# Minibinder design against a C_GCAxxG_C_C family protein

The target is a C_GCAxxG_C_C family protein from Erysipelotrichales.

Target sequence: MNREKQVMMLHKKGYNCAQAFLSCYQDVLDIDEKKLFKMVEGLGRGIAGLEEICCIPVLMAMLTSYLETSDGSLDHPQSKLKSYACGKCLAMDFKEQIGAIHCHRILEINQERKRDCSEVLRQGVAILDECLK

Starting binder: GMEELMRAAEDFFEAYLESDASKAEFRRRVEKLLAKFEALGAQAEREGEGGLEVLQNPTFVQQLRALRIMAKVLAN

This is the structural model for those sequences.
Amino acid sequence: MNREKQVMMLHKKGYNCAQAFLSCYQDVLDIDEKKLFKMVEGLGRGIAGLEEICCIPVLMAMLTSYLETSDGSLDHPQSKLKSYACGKCLAMDFKEQIGAIHCHRILEINQERKRDCSEVLRQGVAILDECLK
Amino acid sequence: GMEELMRAAEDFFEAYLESDASKAEFRRRVEKLLAKFEALGAQAEREGEGGLEVLQNPTFVQQLRALRIMAKVLAN
């Protein structure tokens, strides 16, 4: 399945950025799709329309910690450093490629470069998929 | 051995989080550390049952995965 095409299709269908991005990773998550869709709905447009932090780097950190780096130890949490390091690394790469990590700046850059957030979503998927294969 | 590499990885993650050092500096460091993790993993695979304590150690595996992700990102 081509997640880059899927994320753009879902976004144009009416999913917000968080819903579109996370739904593309349903196949590697053992979590009900409708629950994921509902859970992240408030993250759209830089946290509920505030146009602050973009959900894409947030979700990249969530997905890599869930799938790769967190040990899930409820009694003795000890995997934070590697999860933070991976999350920071991905978020900084996203910032470098997209131009910003806050929604209001990304929207300004979109206008300057005739880019839309469907394309930003595609680039986010490209970054994450390269790291997960 | 494995314990020394896992400590080195923790030190690397901490340094990456606390430092504003260049992407190029951390790329070299992660590549060197990853090569050591991969070499130990390959040796453990050649040892069969004797290598299982490495290949099945959750911390080693998760650190290796983190280093692979960071190496790919920092190489760009």

The structures and binding effects described here, however plausible, are computed rather than measured.

## Trial 1: Arg65→Lys

Arg65→Lys, in binder helix 4, leaves predicted binding essentially unchanged. Both side chains rest against the target's Glu68 and form a salt bridge with it, so either positive group seems to serve. The starting design remains the baseline.

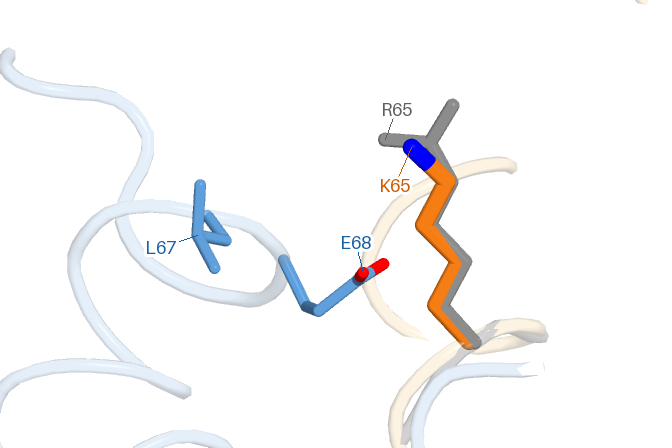
Arg65→Lys, with the old side chain in gray, the new one in orange, and the target's Leu67 and Glu68 in blue. Only one of the repeated predictions is pictured each time, with dashes for its possible hydrogen bonds; the discussion ignores those that don't recur across predictions.

## Trial 2: Lys72→Met

Lys72→Met, further along helix 4, scores about level with the baseline. Lysine hydrogen-bonds to the backbone of the target's Glu130, whereas methionine lies against Glu130 and Cys131. The added packing may offset the lost bond. Lys72 stays.

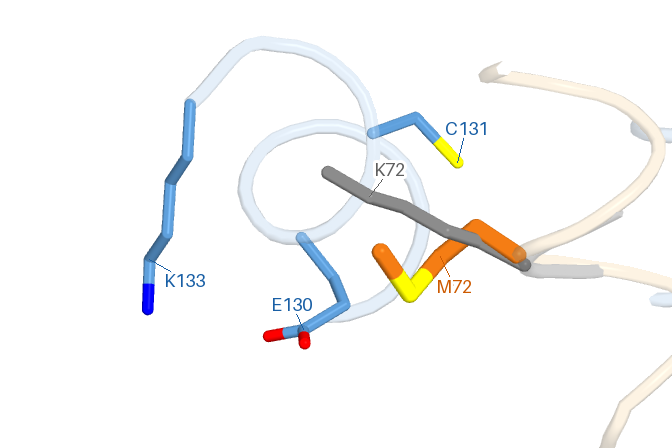
Lys72→Met beside the target's Glu130, Cys131 and Lys133.

## Trial 3: Met70→Leu

With Met70→Leu in helix 4, predicted binding is far weaker. Methionine covers Ala85, Cys86 and Cys89 on a target helix. The leucine variant cannot be modelled reliably, so its contacts are unknown. Possibly a flexible, unbranched chain fits over these small residues where a branched one cannot. Met70 is retained.

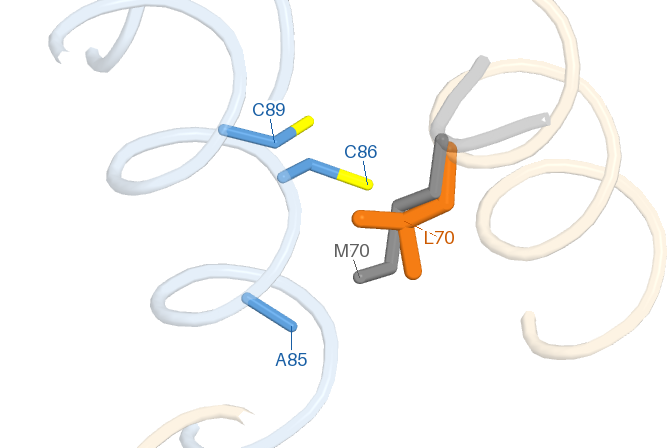
Met70→Leu with the target's Ala85, Cys86 and Cys89.

## Trial 4: Ala66→Gly

Ala66→Gly, also in helix 4, makes little difference to predicted binding. Alanine only grazes the target's Thr69, Lys82 and Cys86. Glycine still brushes Thr69 and Cys86, while the binder's Gln63 picks up contact with Lys82. The methyl group appears to contribute little, and the baseline stands.

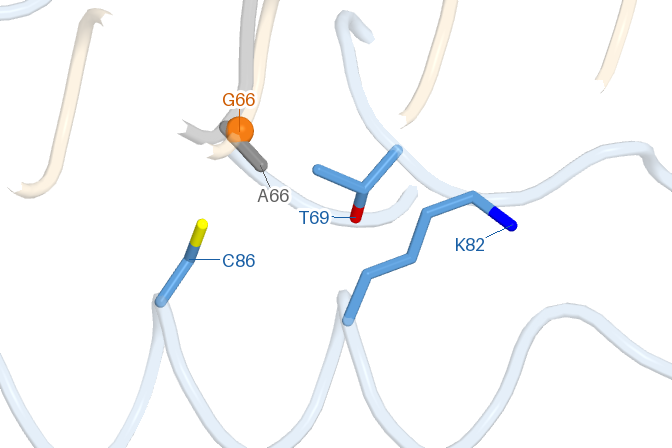
Ala66→Gly near the target's Thr69, Lys82 and Cys86.

## Trial 5: Glu14→Arg

Predicted binding is improved by Glu14→Arg in helix 1. Glutamate scarcely reaches the target's Leu81, but arginine settles against it, as does the binder's Glu10. Arginine's longer hydrocarbon stem probably offers leucine more nonpolar surface, which would explain a gain without a new salt bridge to the target. Arg14 joins the baseline.

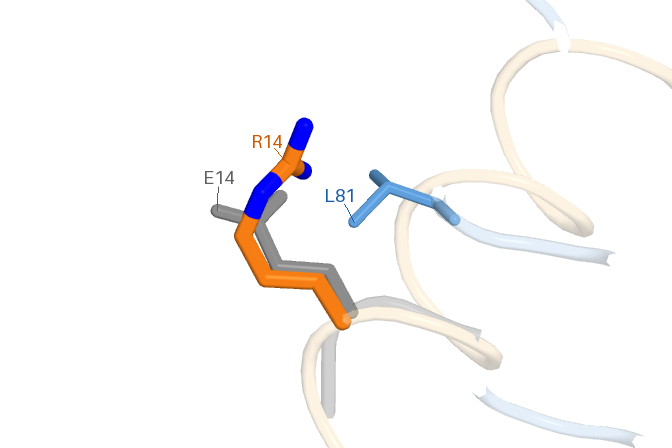
Glu14→Arg next to the target's Leu81.

## Trial 6: Ala66→Ile

Ala66→Ile scores far below the baseline. Isoleucine presses on the target's Thr69 and Lys82, which alanine only skims, and other contacts shift. The binder's Gln62 trades its contacts with target Ser70 and Asp71 for hydrogen bonds to Lys82 and the Thr69 backbone, and the binder's Leu17 leaves target Leu81. The added bulk may wedge the binder out of position. Ala66 stays.

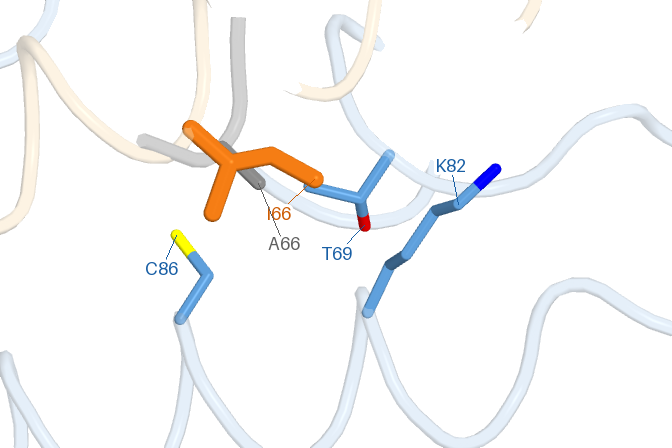
Ala66→Ile with the target's Thr69, Lys82 and Cys86.

## Trial 7: Ser19→Met

Ser19→Met, in a binder loop, is predicted to bind about as well as the baseline. Methionine turns a glancing contact with the target's Lys88 into a fuller one. However, binder Tyr16 loses its backbone hydrogen bond to that lysine, and binder Glu10 comes off target Leu81. These changes may cancel, and the edit is dropped.

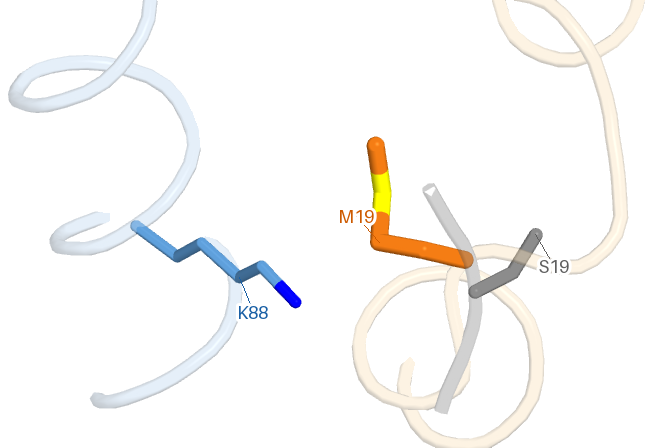
Ser19→Met beside the target's Lys88.

## Trial 8: Gln62→Thr

With Gln62→Thr in helix 4, predicted binding is stronger. Both residues contact the target's Thr69, Asp71 and Lys82, but glutamine hydrogen-bonds to the Ser70 backbone in a target loop, while threonine bonds to Lys82. The binder's Gln63 also comes against Lys82. A compact side chain with fewer rotatable bonds may make its hydrogen bond at a lower cost in flexibility. Thr62 is carried forward.

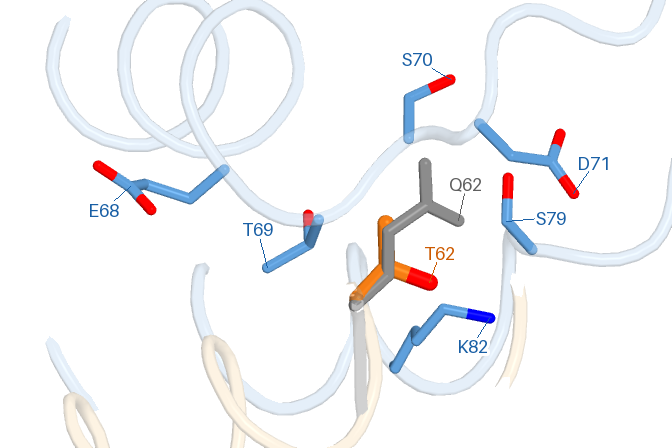
Gln62→Thr among target residues including Thr69, Ser70, Asp71 and Lys82.

## Trial 9: Phe13→Met

Phe13→Met, in helix 1, is predicted to bind worse. Both side chains touch the target's Leu81, Lys82 and Ala85, so the contacts alone do not explain the loss. A broad, rigid ring may cover this patch more fully than a slender chain. The baseline keeps Phe13.

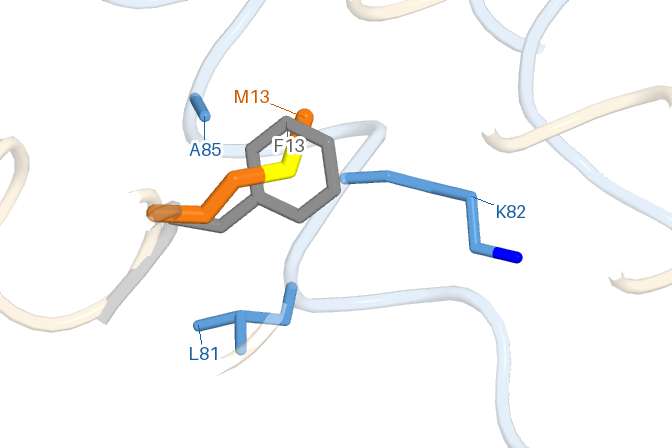
Phe13→Met with the target's Leu81, Lys82 and Ala85.

## Trial 10: Lys23→Arg

Predicted binding is about the same with Lys23→Arg in helix 2. Lysine forms a salt bridge with the target's Glu96, and arginine reaches both Glu96 and Asp93. The extra pairing brings no clear benefit, perhaps because charged groups must shed water to meet. Lys23 remains.

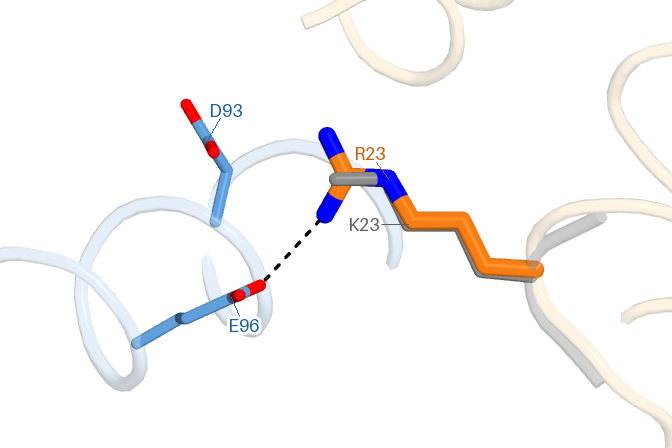
Lys23→Arg near the target's Asp93 and Glu96.

## Trial 11: Tyr16→Glu

Tyr16→Glu, in helix 1, greatly reduces predicted binding. Tyrosine lies across the target's Ala85, Lys88 and Cys89. Glutamate keeps the backbone hydrogen bond to Lys88 and adds a salt bridge to it, but gives up that packing.

Elsewhere, binder Leu17 loses target Ala85 and Lys88, and binder Glu10 loses target Leu81, although binder Val73 gains target Cys131. A charge pair seems a poor substitute for the ring and the packing around it. Tyr16 stays.

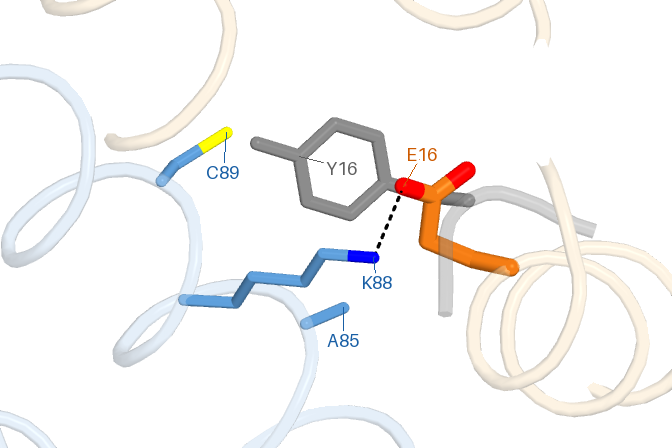
Tyr16→Glu with the target's Ala85, Lys88 and Cys89.

## Trial 12: Gln63→Asp

Gln63→Asp, in helix 4, scores above the baseline. Glutamine simply leans on the target's Lys82, whereas aspartate forms a salt bridge with it. The binder's Thr62 no longer packs against that lysine but keeps its hydrogen bond. The gain likely comes from giving the positive group a negative partner at little cost in packing. Asp63 enters the baseline.

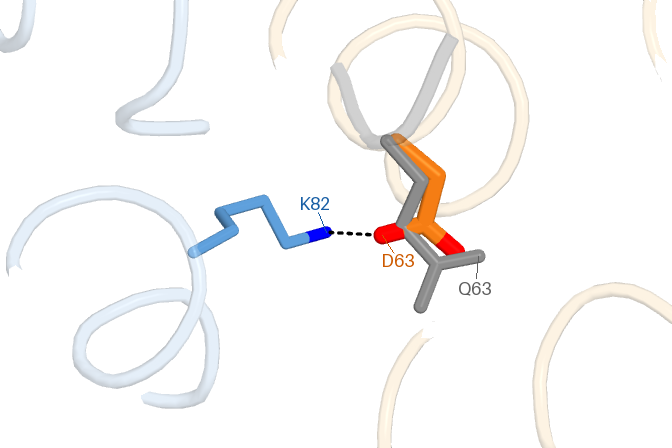
Gln63→Asp beside the target's Lys82.

## Trial 13: Thr62→Asn

Predicted binding is weaker with Thr62→Asn. Asparagine still touches the target's Thr69, but loses threonine's contact with Asp71 and its hydrogen bond to Lys82. Polarity alone appears insufficient here, with the placement of the bonding group also mattering. Thr62 is retained.

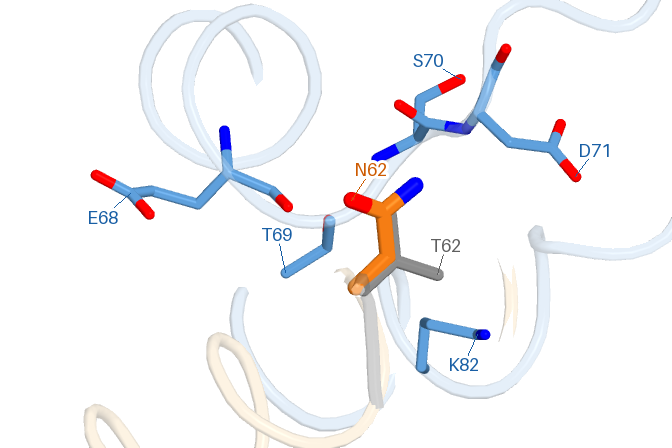
Thr62→Asn among target residues including Thr69, Asp71 and Lys82.

## Trial 14: Ala66→Thr

Ala66→Thr scores below the baseline. Alanine now rests on the target's Thr69, and threonine adds contact with Lys82. Along helix 4, however, binder Ile69, Met70 and Lys72 lose touch with target Thr64, Cys86 and Cys131, respectively. With glycine tolerated and isoleucine far more costly, the series suggests a tight space that resists larger, β-branched residues. Ala66 remains.

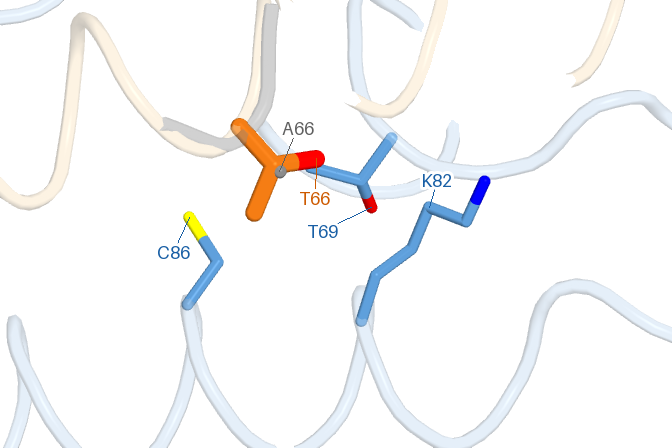
Ala66→Thr near the target's Thr69, Lys82 and Cys86.

## Trial 15: Tyr16→Gln

Tyr16→Gln is predicted to bind far worse. Glutamine preserves the backbone hydrogen bond to the target's Lys88 and the contact with Cys89, but not the packing on Ala85 and Lys88. Since glutamine is neutral, the missing ring is a likelier explanation than charge for the losses at this position. The edit is set aside.

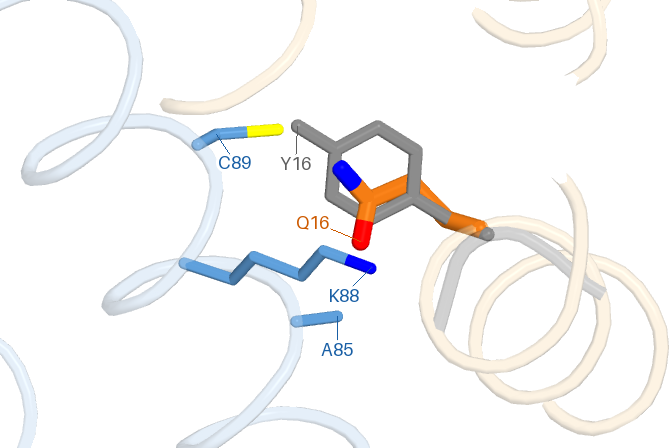
Tyr16→Gln beside the target's Ala85, Lys88 and Cys89.

## Trial 16: Tyr16→Thr

With Tyr16→Thr, predicted binding is much weaker. Threonine keeps the backbone hydrogen bond to the target's Lys88 but covers only Ala85, and binder Leu17 loses its hold on both residues. That bond survives every replacement tried, which points to the large aromatic side chain as the important feature. The baseline keeps Tyr16.

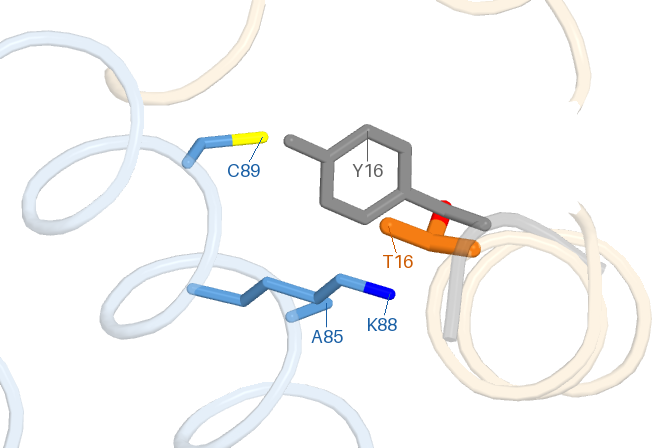
Tyr16→Thr with the target's Ala85, Lys88 and Cys89.

## Glu14→Arg + Gln62→Thr + Gln63→Asp

The best design of the series carries Glu14→Arg + Gln62→Thr + Gln63→Asp. It is predicted to bind far better than the start, and its interface is modelled with confidence.

Final binder: GMEELMRAAEDFFRAYLESDASKAEFRRRVEKLLAKFEALGAQAEREGEGGLEVLQNPTFVTDLRALRIMAKVLAN

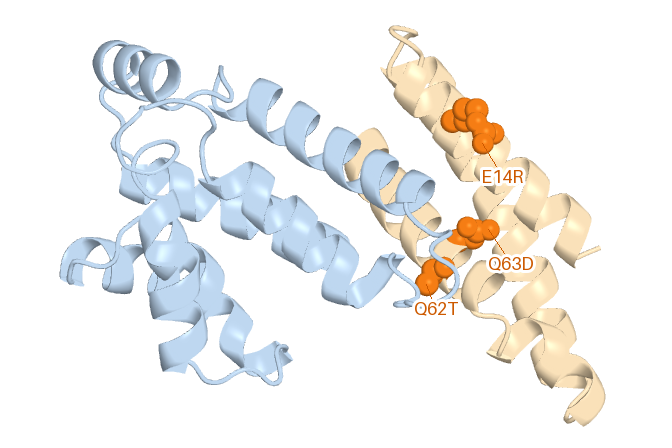
The final complex, with the target in pale blue, the binder in pale orange and the side chains that differ from the start as orange spheres.

## What this target wants from a binder

The predictions favor broad nonpolar cover of the target helix around Leu81, Ala85 and Cys89. On the binder, that means aromatic rings at Phe13 and Tyr16, an unbranched Met70, and the long stem of Arg14. Binder Leu17, Ile69, Val73 and Leu74 extend this surface, though no trial tests them.

Among polar contacts, the predictions favor engaging the target's Lys82 with a hydroxyl from binder Thr62 and a carboxylate from binder Asp63. Binder positions 23 and 65 pair with target Glu96 and Glu68, respectively, and accept either lysine or arginine. Methionine at binder position 19 or 72 adds nothing evident.

The binder edits to avoid are replacing either ring with a smaller or more flexible side chain, putting leucine at 70 or asparagine at 62, and crowding position 66 with a branched residue where alanine or glycine fits.